The surface this binder covers runs from an exposed strand edge, flanked by hydrophobic side chains, across to a helix rich in acidic residues. It belongs to a DSBA-like thioredoxin domain-containing protein from Methanobrevibacter. The binder, a 94-residue minibinder, pairs its first strand with that edge and lays two helices against the neighbouring surface.

Target sequence: MNIIYMIDFNCPYSYIGLKRLKKAIETLNINVEWEMKAFELEPLAGKRHVKSTAERYSEKNEVSINEALEKIREIEEIALEDGLKINYKDMLLTSSNNALRLSKFCQNMHPEVTLKLVEEIFYANLVKNENIADTKVLSKIAVSCGLEESEANKILENNYYNIEVYLDAEEAVSYGITATPCFILNHKGERLIIPGVFSTGEFESALKDMKSGEIEKKTFVNPH

Starting design: GVKLYLMERNKKGGARIRRITPEEFKSIHNDKWRFELQALAIIRLFLRGKITREEALEALKRLAHFFLKKKSVPEDDKRWIAELAPELLAFVAS

This is the structural model for those sequences.
Amino acid sequence: MNIIYMIDFNCPYSYIGLKRLKKAIETLNINVEWEMKAFELEPLAGKRHVKSTAERYSEKNEVSINEALEKIREIEEIALEDGLKINYKDMLLTSSNNALRLSKFCQNMHPEVTLKLVEEIFYANLVKNENIADTKVLSKIAVSCGLEESEANKILENNYYNIEVYLDAEEAVSYGITATPCFILNHKGERLIIPGVFSTGEFESALKDMKSGEIEKKTFVNPH
Amino acid sequence: GVKLYLMERNKKGGARIRRITPEEFKSIHNDKWRFELQALAIIRLFLRGKITREEALEALKRLAHFFLKKKSVPEDDKRWIAELAPELLAFVAS
């Protein structure tokens, strides 16, 4: 089975969704080839944060700061149910571009460690609240995952893989996908698109149906 | 043809899966077609002056490498990609 996961490191639901889907895969003992696709939610974010996560949430959703803080707390509570101690309120809202380029490099050259790298970057950003635009932060994470420091620094200090990040976003837009996460499950000529986050049990049910070929028998085809 | 399905939230908060058409989602391409479309997108960026010749050549090489190393890509598709990629590189290099 092949699974495409479309994510941004600034998206707490991308982290929650990936955790749940990975847990469902482990429970079912399915052999999966993972493919990351980049989708920058904050393409105008800089290397230094200038707004709190609550301020950005308030602006984006046209709600008060107090409403934004309440929604952020709700997201943190949801994550905790999955054992993720996300400090989303204190996330440094900076560009994810460097992290996404590094992940595309890792996927191309070191595919076996890419999921670990992606998870470590999510952890650094959303749990430890490190600045994931900082090349020193990303280089340390890359080395901890088994990448060579010189290779990681070459990617981070240049624009390598920026084209791949752009192409991933362009492809998502062409599909009509405008939010993260999105998962695309591919198995034996069937493709299931899962926009957003579902429960671990709902992911397990979908994966079982894909693997067994039961998905067609359980679905309704609209005649229009 | 690939059969397409969408998982969606129902009104009661549960989940359902329904079959969808290519008109609802354009994500119907196999790996051979995904390679071709992304390669053409790279070449389009080059011909429009958005990226340099060197950037386009390197991106095409990385794209071919990704698909040729991907375990889920059928061997017939890998053979087709391995034959097409040098032709695209030669086009951009000229």

All structures and outcomes here are computed, with none measured by experiment. Each round is compared with the working design, the best so far.

Round 1 makes two edits to the binder, Y5F and L6V. The predicted outcome for binding is no change. Both sit in the first strand. Phe5 keeps the backbone hydrogen bonds to target Arg191 and Ile193, while the shorter Val6 touches target Pro195 but loses Ile193. The intact strand pairing may explain why thinner packing is tolerated.

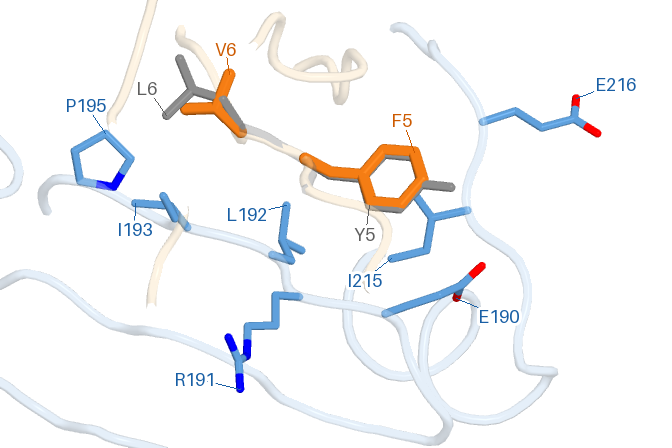
Y5F and L6V near target Leu192, Ile193 and Pro195, with old side chains gray, new ones orange and target residues blue. Throughout, dashed lines are the polar contacts of just the one model drawn; a bond that most other predictions lack is treated as absent in the text.

Round 2 brings R9L and F66H, and their computed consequence for complex formation is a large loss. In the first strand, Leu9 still touches target Phe198 but gives up a salt bridge to Glu202 and a hydrogen bond to Val197. In the second helix, His66 hydrogen-bonds to target Glu35 but loses phenylalanine's contacts with Gln107 and Asn108. Either edit could be responsible.

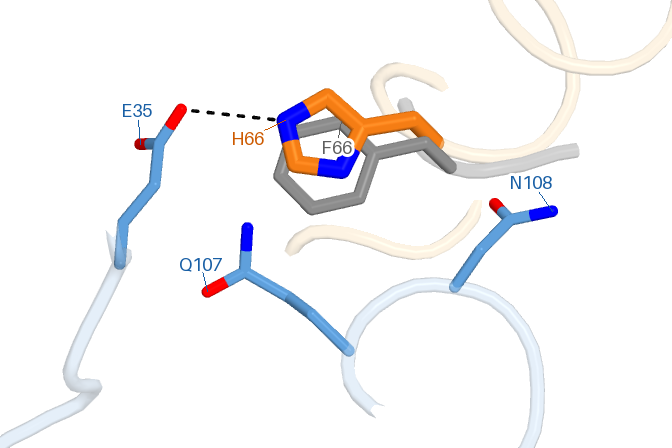
F66H beside target Glu35, Gln107 and Asn108.

The short version for round 3, F25Y with F66M: likely worse binding. Tyr25, in a binder loop, keeps target Ile177 and Ile193 but loses Tyr175. Met66 only grazes target Glu35 and Asn108. A flexible chain may fill this spot less well than a flat ring, though the paired edit clouds that reading.

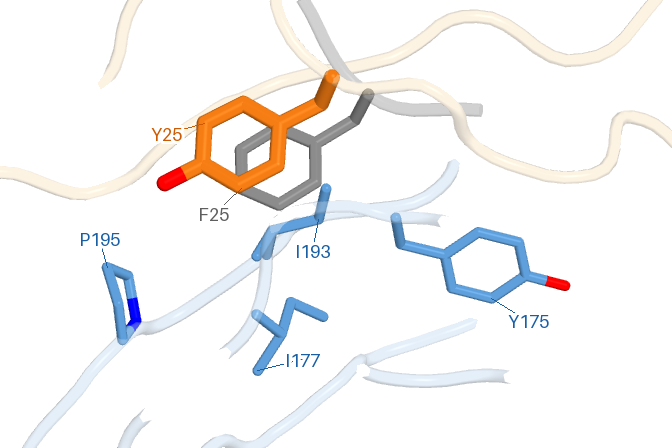
F25Y among target Tyr175, Ile177 and Ile193.

Round 4 introduces G14Y and K71N, and predicted binding stays about the same. Gly14, in the second strand, hardly reaches target Glu202, and tyrosine finds no lasting partner. Loop residue 71 bonds to target Glu33 through its backbone, which asparagine supplies just as lysine does.

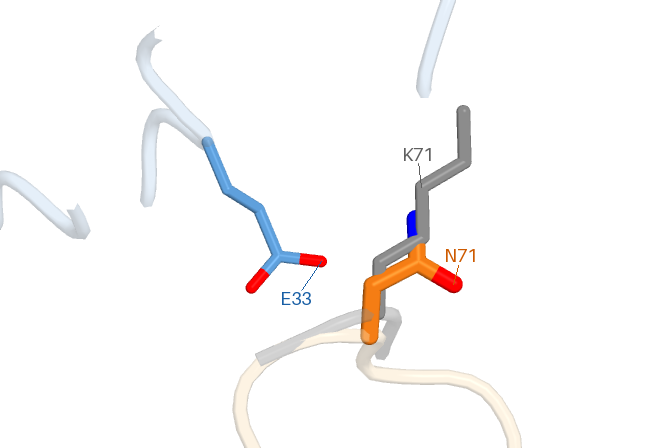
K71N next to target Glu33.

Round 5 tries Y5F alone, with no difference expected in complex formation. Phe5 retains the strand pairing and the packing against target Glu190, Leu192, Ile215, Glu216 and Thr219, so the tyrosine hydroxyl appears dispensable.

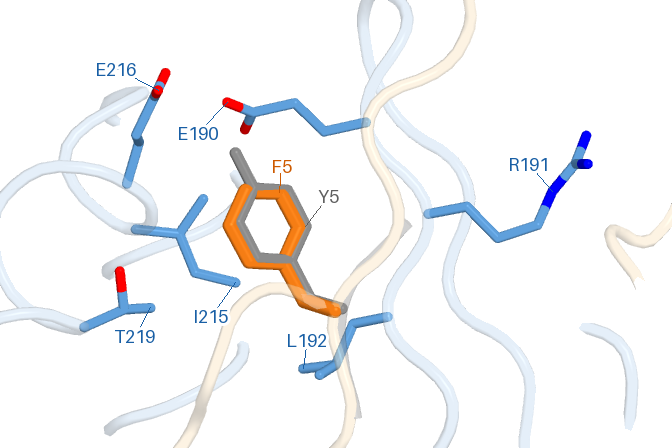
Y5F with target Glu190, Leu192, Ile215 and Glu216.

For round 6, F25M with R62V, the verdict is likely much worse binding. Met25 keeps only Ile193 of its three target partners. Val62, in the second helix, still touches target Tyr161 and Glu164 but cannot form arginine's salt bridge to the latter. Hydrophobic packing and a charge pair disappear together, so their costs cannot be separated here.

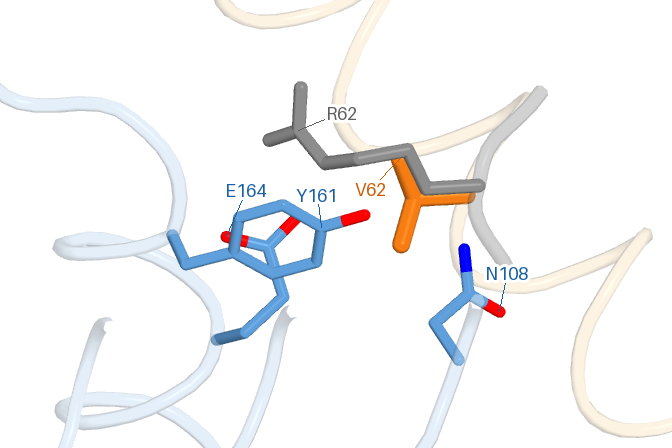
R62V facing target Tyr161 and Glu164.

In round 7 the binder receives V2Q and F66R. The predicted outcome is a steep decline. Gln2, near the chain's start, keeps target Arg191 and adds Gly189. Arg66 loses the packing against target Glu35 and Gln107 and merely brushes Asn108 and Glu164. Three different replacements of Phe66 now accompany declines, which suggests that its ring matters, although none is tested alone.

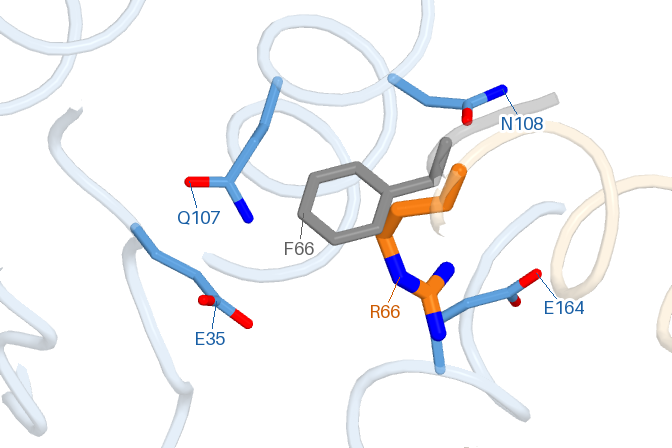
F66R amid target Glu35, Gln107, Asn108 and Glu164.

Round 8 is I17V, which leaves modelled complex formation about level. One carbon shorter, this second-strand residue loses target Ala206 but still meets Leu192, Ile215 and Thr219, apparently enough coverage for this largely hydrophobic patch.

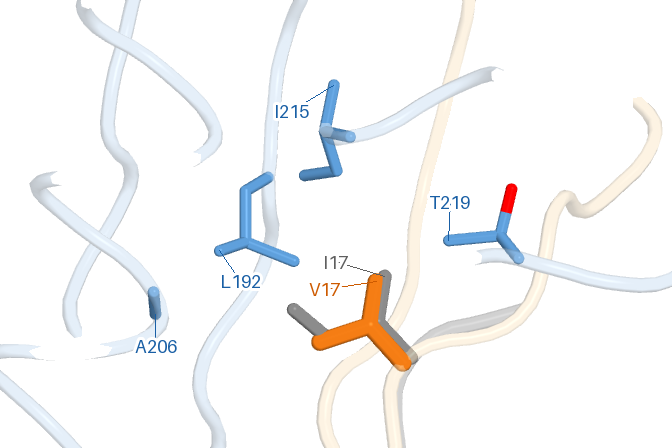
I17V against target Leu192, Ala206, Ile215 and Thr219.

Round 9, V2Y with R19K, in brief: likely no change. Tyr2 spreads from target Arg191 onto Gly189 and Glu190, and Lys19 preserves the second strand's salt bridge to target Glu216. Extra contact at the rim need not improve a design.

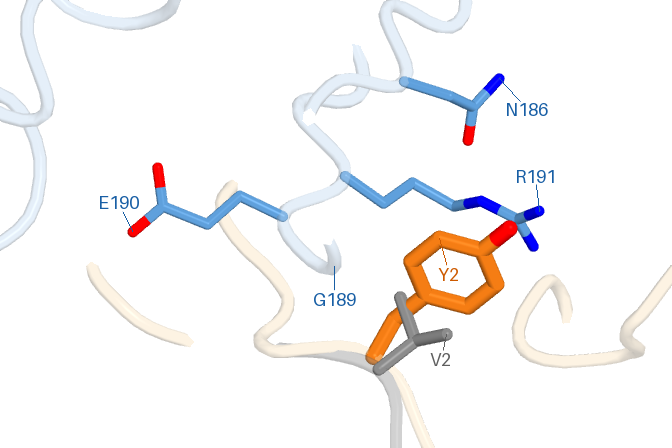
V2Y alongside target Gly189, Glu190 and Arg191.

Round 10 applies M7I and R34K, and predicted binding falls sharply. Ile7 keeps its strand pairing and touches target Ile194 and Phe198, but lacks methionine's reach to Glu202 and Ala206. In the first helix, Lys34 trades a salt bridge with target Glu35 for one with Glu171. The lost reach, the shifted charge or both may be to blame.

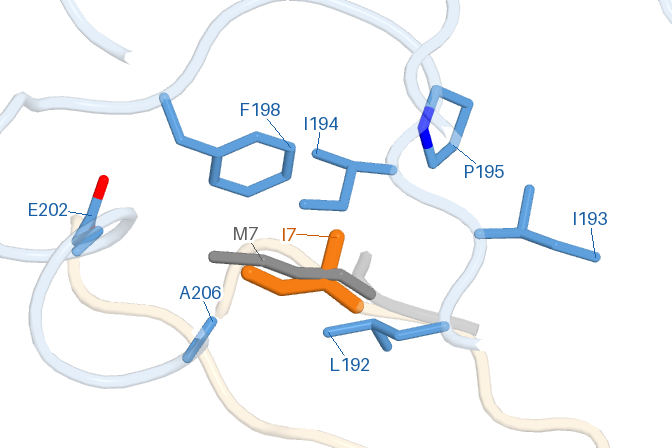
M7I near target Ile194, Phe198, Glu202 and Ala206.

Round 11 pairs H29M with L37W, and the computed consequence for complex formation is a gain. Leu37, in the first helix, has no steady target contact, whereas tryptophan lies against target Glu170 and Glu171. Loop residue 29 exchanges a backbone hydrogen bond to target Arg191 for packing against Tyr175. Glutamates have nonpolar stems that a broad ring can cover, so both edits plausibly improve the fit to the acidic helix. They are carried forward together, and this variant replaces the starting sequence as the working design.

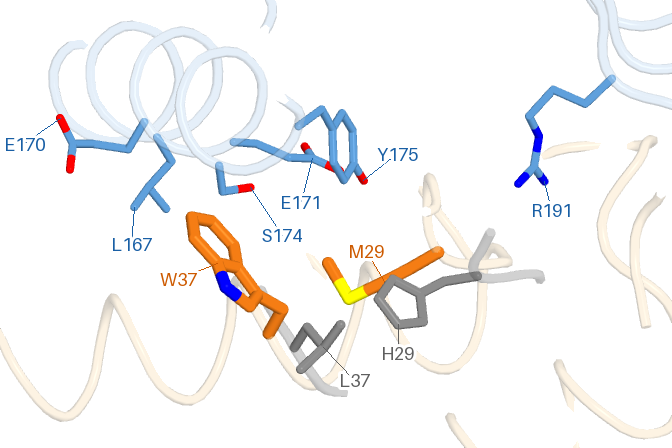
L37W and H29M with target Glu170, Glu171, Tyr175 and Arg191.

The short version for round 12, Y5R with R9M: likely no change. Arg5 keeps the strand pairing and swaps ring packing for salt bridges to target Glu190 and Asp209. Met9 retains target Phe198 but loses the bonds to Val197 and Glu202. The effects may cancel, or Arg9 may contribute little, which would point to F66H in round 2.

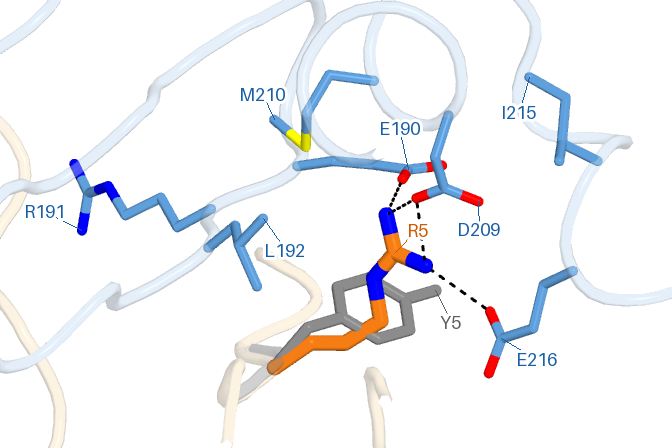
Y5R near target Glu190, Leu192 and Asp209.

Round 13 makes one edit, K3H, with no change in predicted binding. The first strand's backbone bonds to target Gly189 and Arg191 persist, and a hydrogen bond replaces the working design's salt bridge from Lys3 to target Glu216. Again the backbone seems to matter more than the side chain.

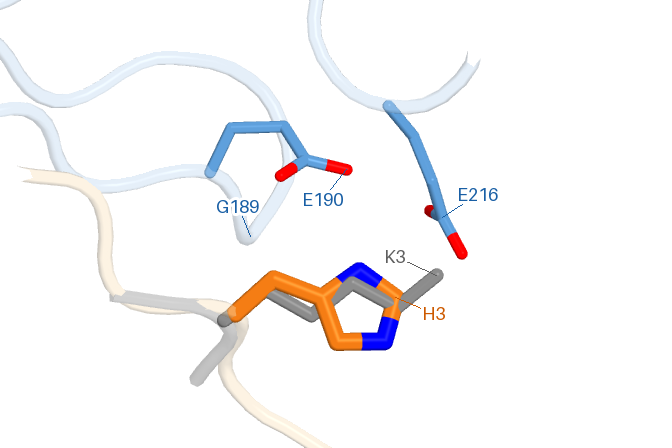
K3H beside target Gly189, Glu190 and Glu216.

Round 14 combines Y5I and I28D, making no real difference to modelled complex formation. Ile5 stays paired but loses target Ile215 and Thr219. Asp28 abandons isoleucine's packing against target Tyr175, Ile184 and Ile193 and scarcely meets Arg191. The binder loop may compensate, since Ser27 and Met29 gain backbone hydrogen bonds to target Arg191.

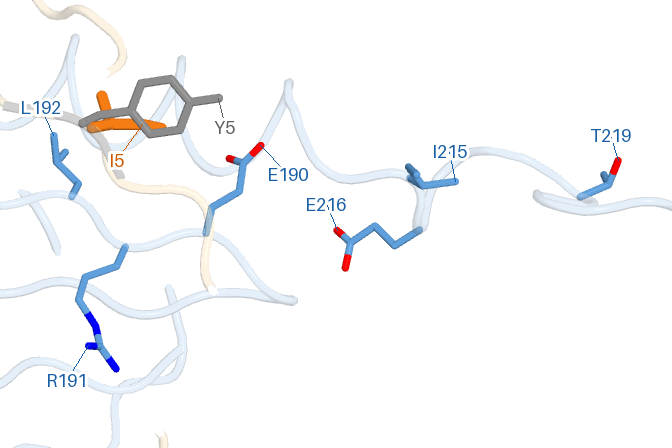
Y5I with target Glu190, Leu192, Ile215 and Thr219.

Round 15, R62V alone, comes down to likely much worse binding. Valine again touches target Tyr161 and Glu164 without a salt bridge, and binder Lys26 and Ile28 also lose some packing. This edit suffices for a large drop, most simply explained by the missing positive charge opposite target Glu164. It could also account for round 6, leaving the cost of F25M unknown.

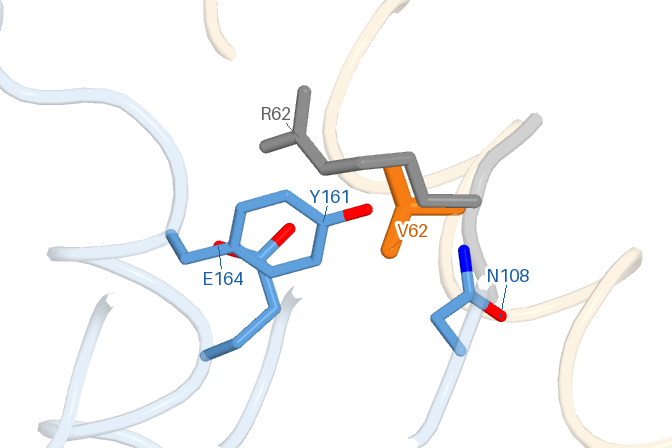
R62V near target Asn108, Tyr161 and Glu164.

Round 16 edits the binder with M29H and H65N. The predicted outcome is a decline. Restoring His29 recovers the backbone bond to target Arg191 but gives up packing against Tyr175. In the second helix, Asn65 hydrogen-bonds to target Asn108 without resting against it as histidine does. Lost packing at either position could explain the result.

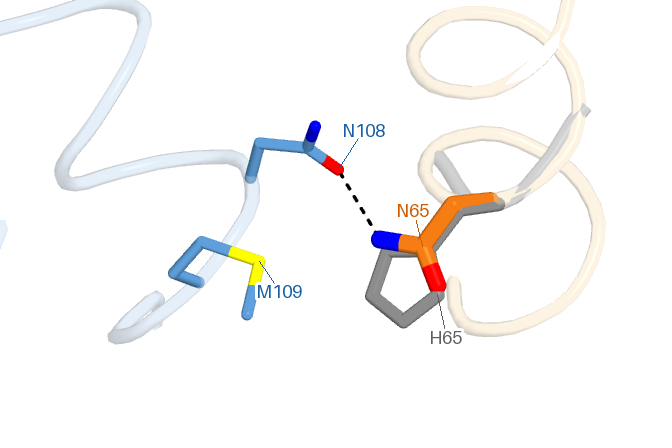
H65N beside target Asn108 and Met109.

Round 17 brings L4Q, and the computed consequence for complex formation is a gain. Leu4, in the first strand, simply rests against target Arg191. Glutamine keeps that contact and adds a hydrogen bond, probably because its amide suits a polar, charged neighbour better than a hydrocarbon does. The edit joins the working design.

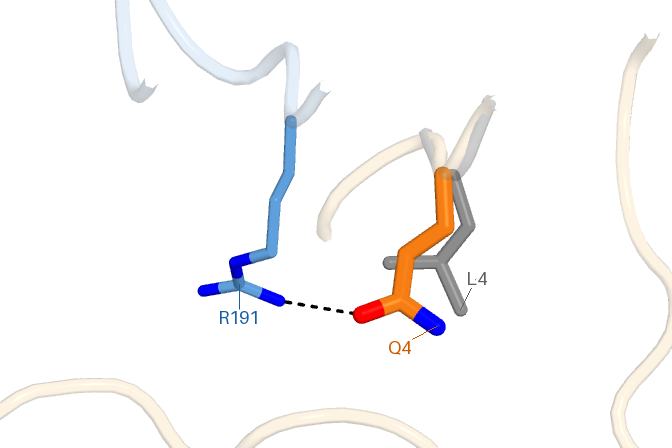
L4Q next to target Arg191.

The best design overall carries L4Q, H29M and L37W. It is predicted to bind far better than the start, and its interface is modelled with confidence.

Final design: GVKQYLMERNKKGGARIRRITPEEFKSIMNDKWRFEWQALAIIRLFLRGKITREEALEALKRLAHFFLKKKSVPEDDKRWIAELAPELLAFVAS

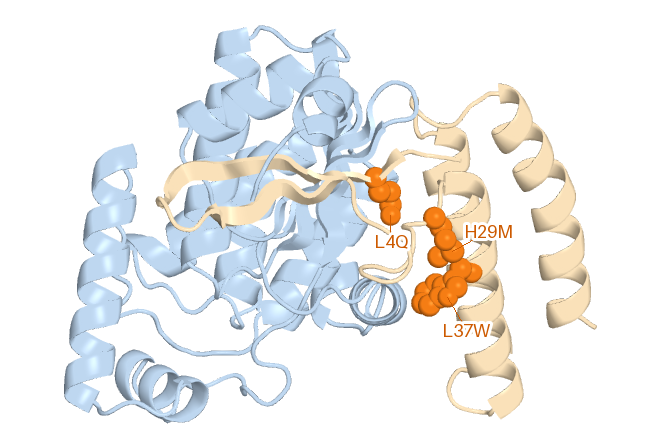
The final complex, with the target pale blue, the binder pale orange and the side chains from L4Q, H29M and L37W as orange spheres.

For this target, the predictions favor a strand whose backbone pairs with target Gly189, Arg191 and Ile193 through binder positions 3, 5 and 7. Side chains at 3 and 5 can vary, while position 4 does better with glutamine, a hydrogen-bonding partner for target Arg191. Along the acidic helix they favor a long, positive side chain at binder position 62, opposite target Glu164, and the combination of Met29 and Trp37 covering target Tyr175, Glu170 and Glu171.

Paired edits also suggest keeping the binder's long, hydrophobic Met7, its charged Arg34, and the rings of His65 and especially Phe66. Binder positions 2, 6, 14, 17, 19, 28 and 71 tolerate the replacements tried, without benefit. The predictions argue most directly against a short, neutral residue at 62, and more tentatively against histidine, methionine or arginine in place of Phe66.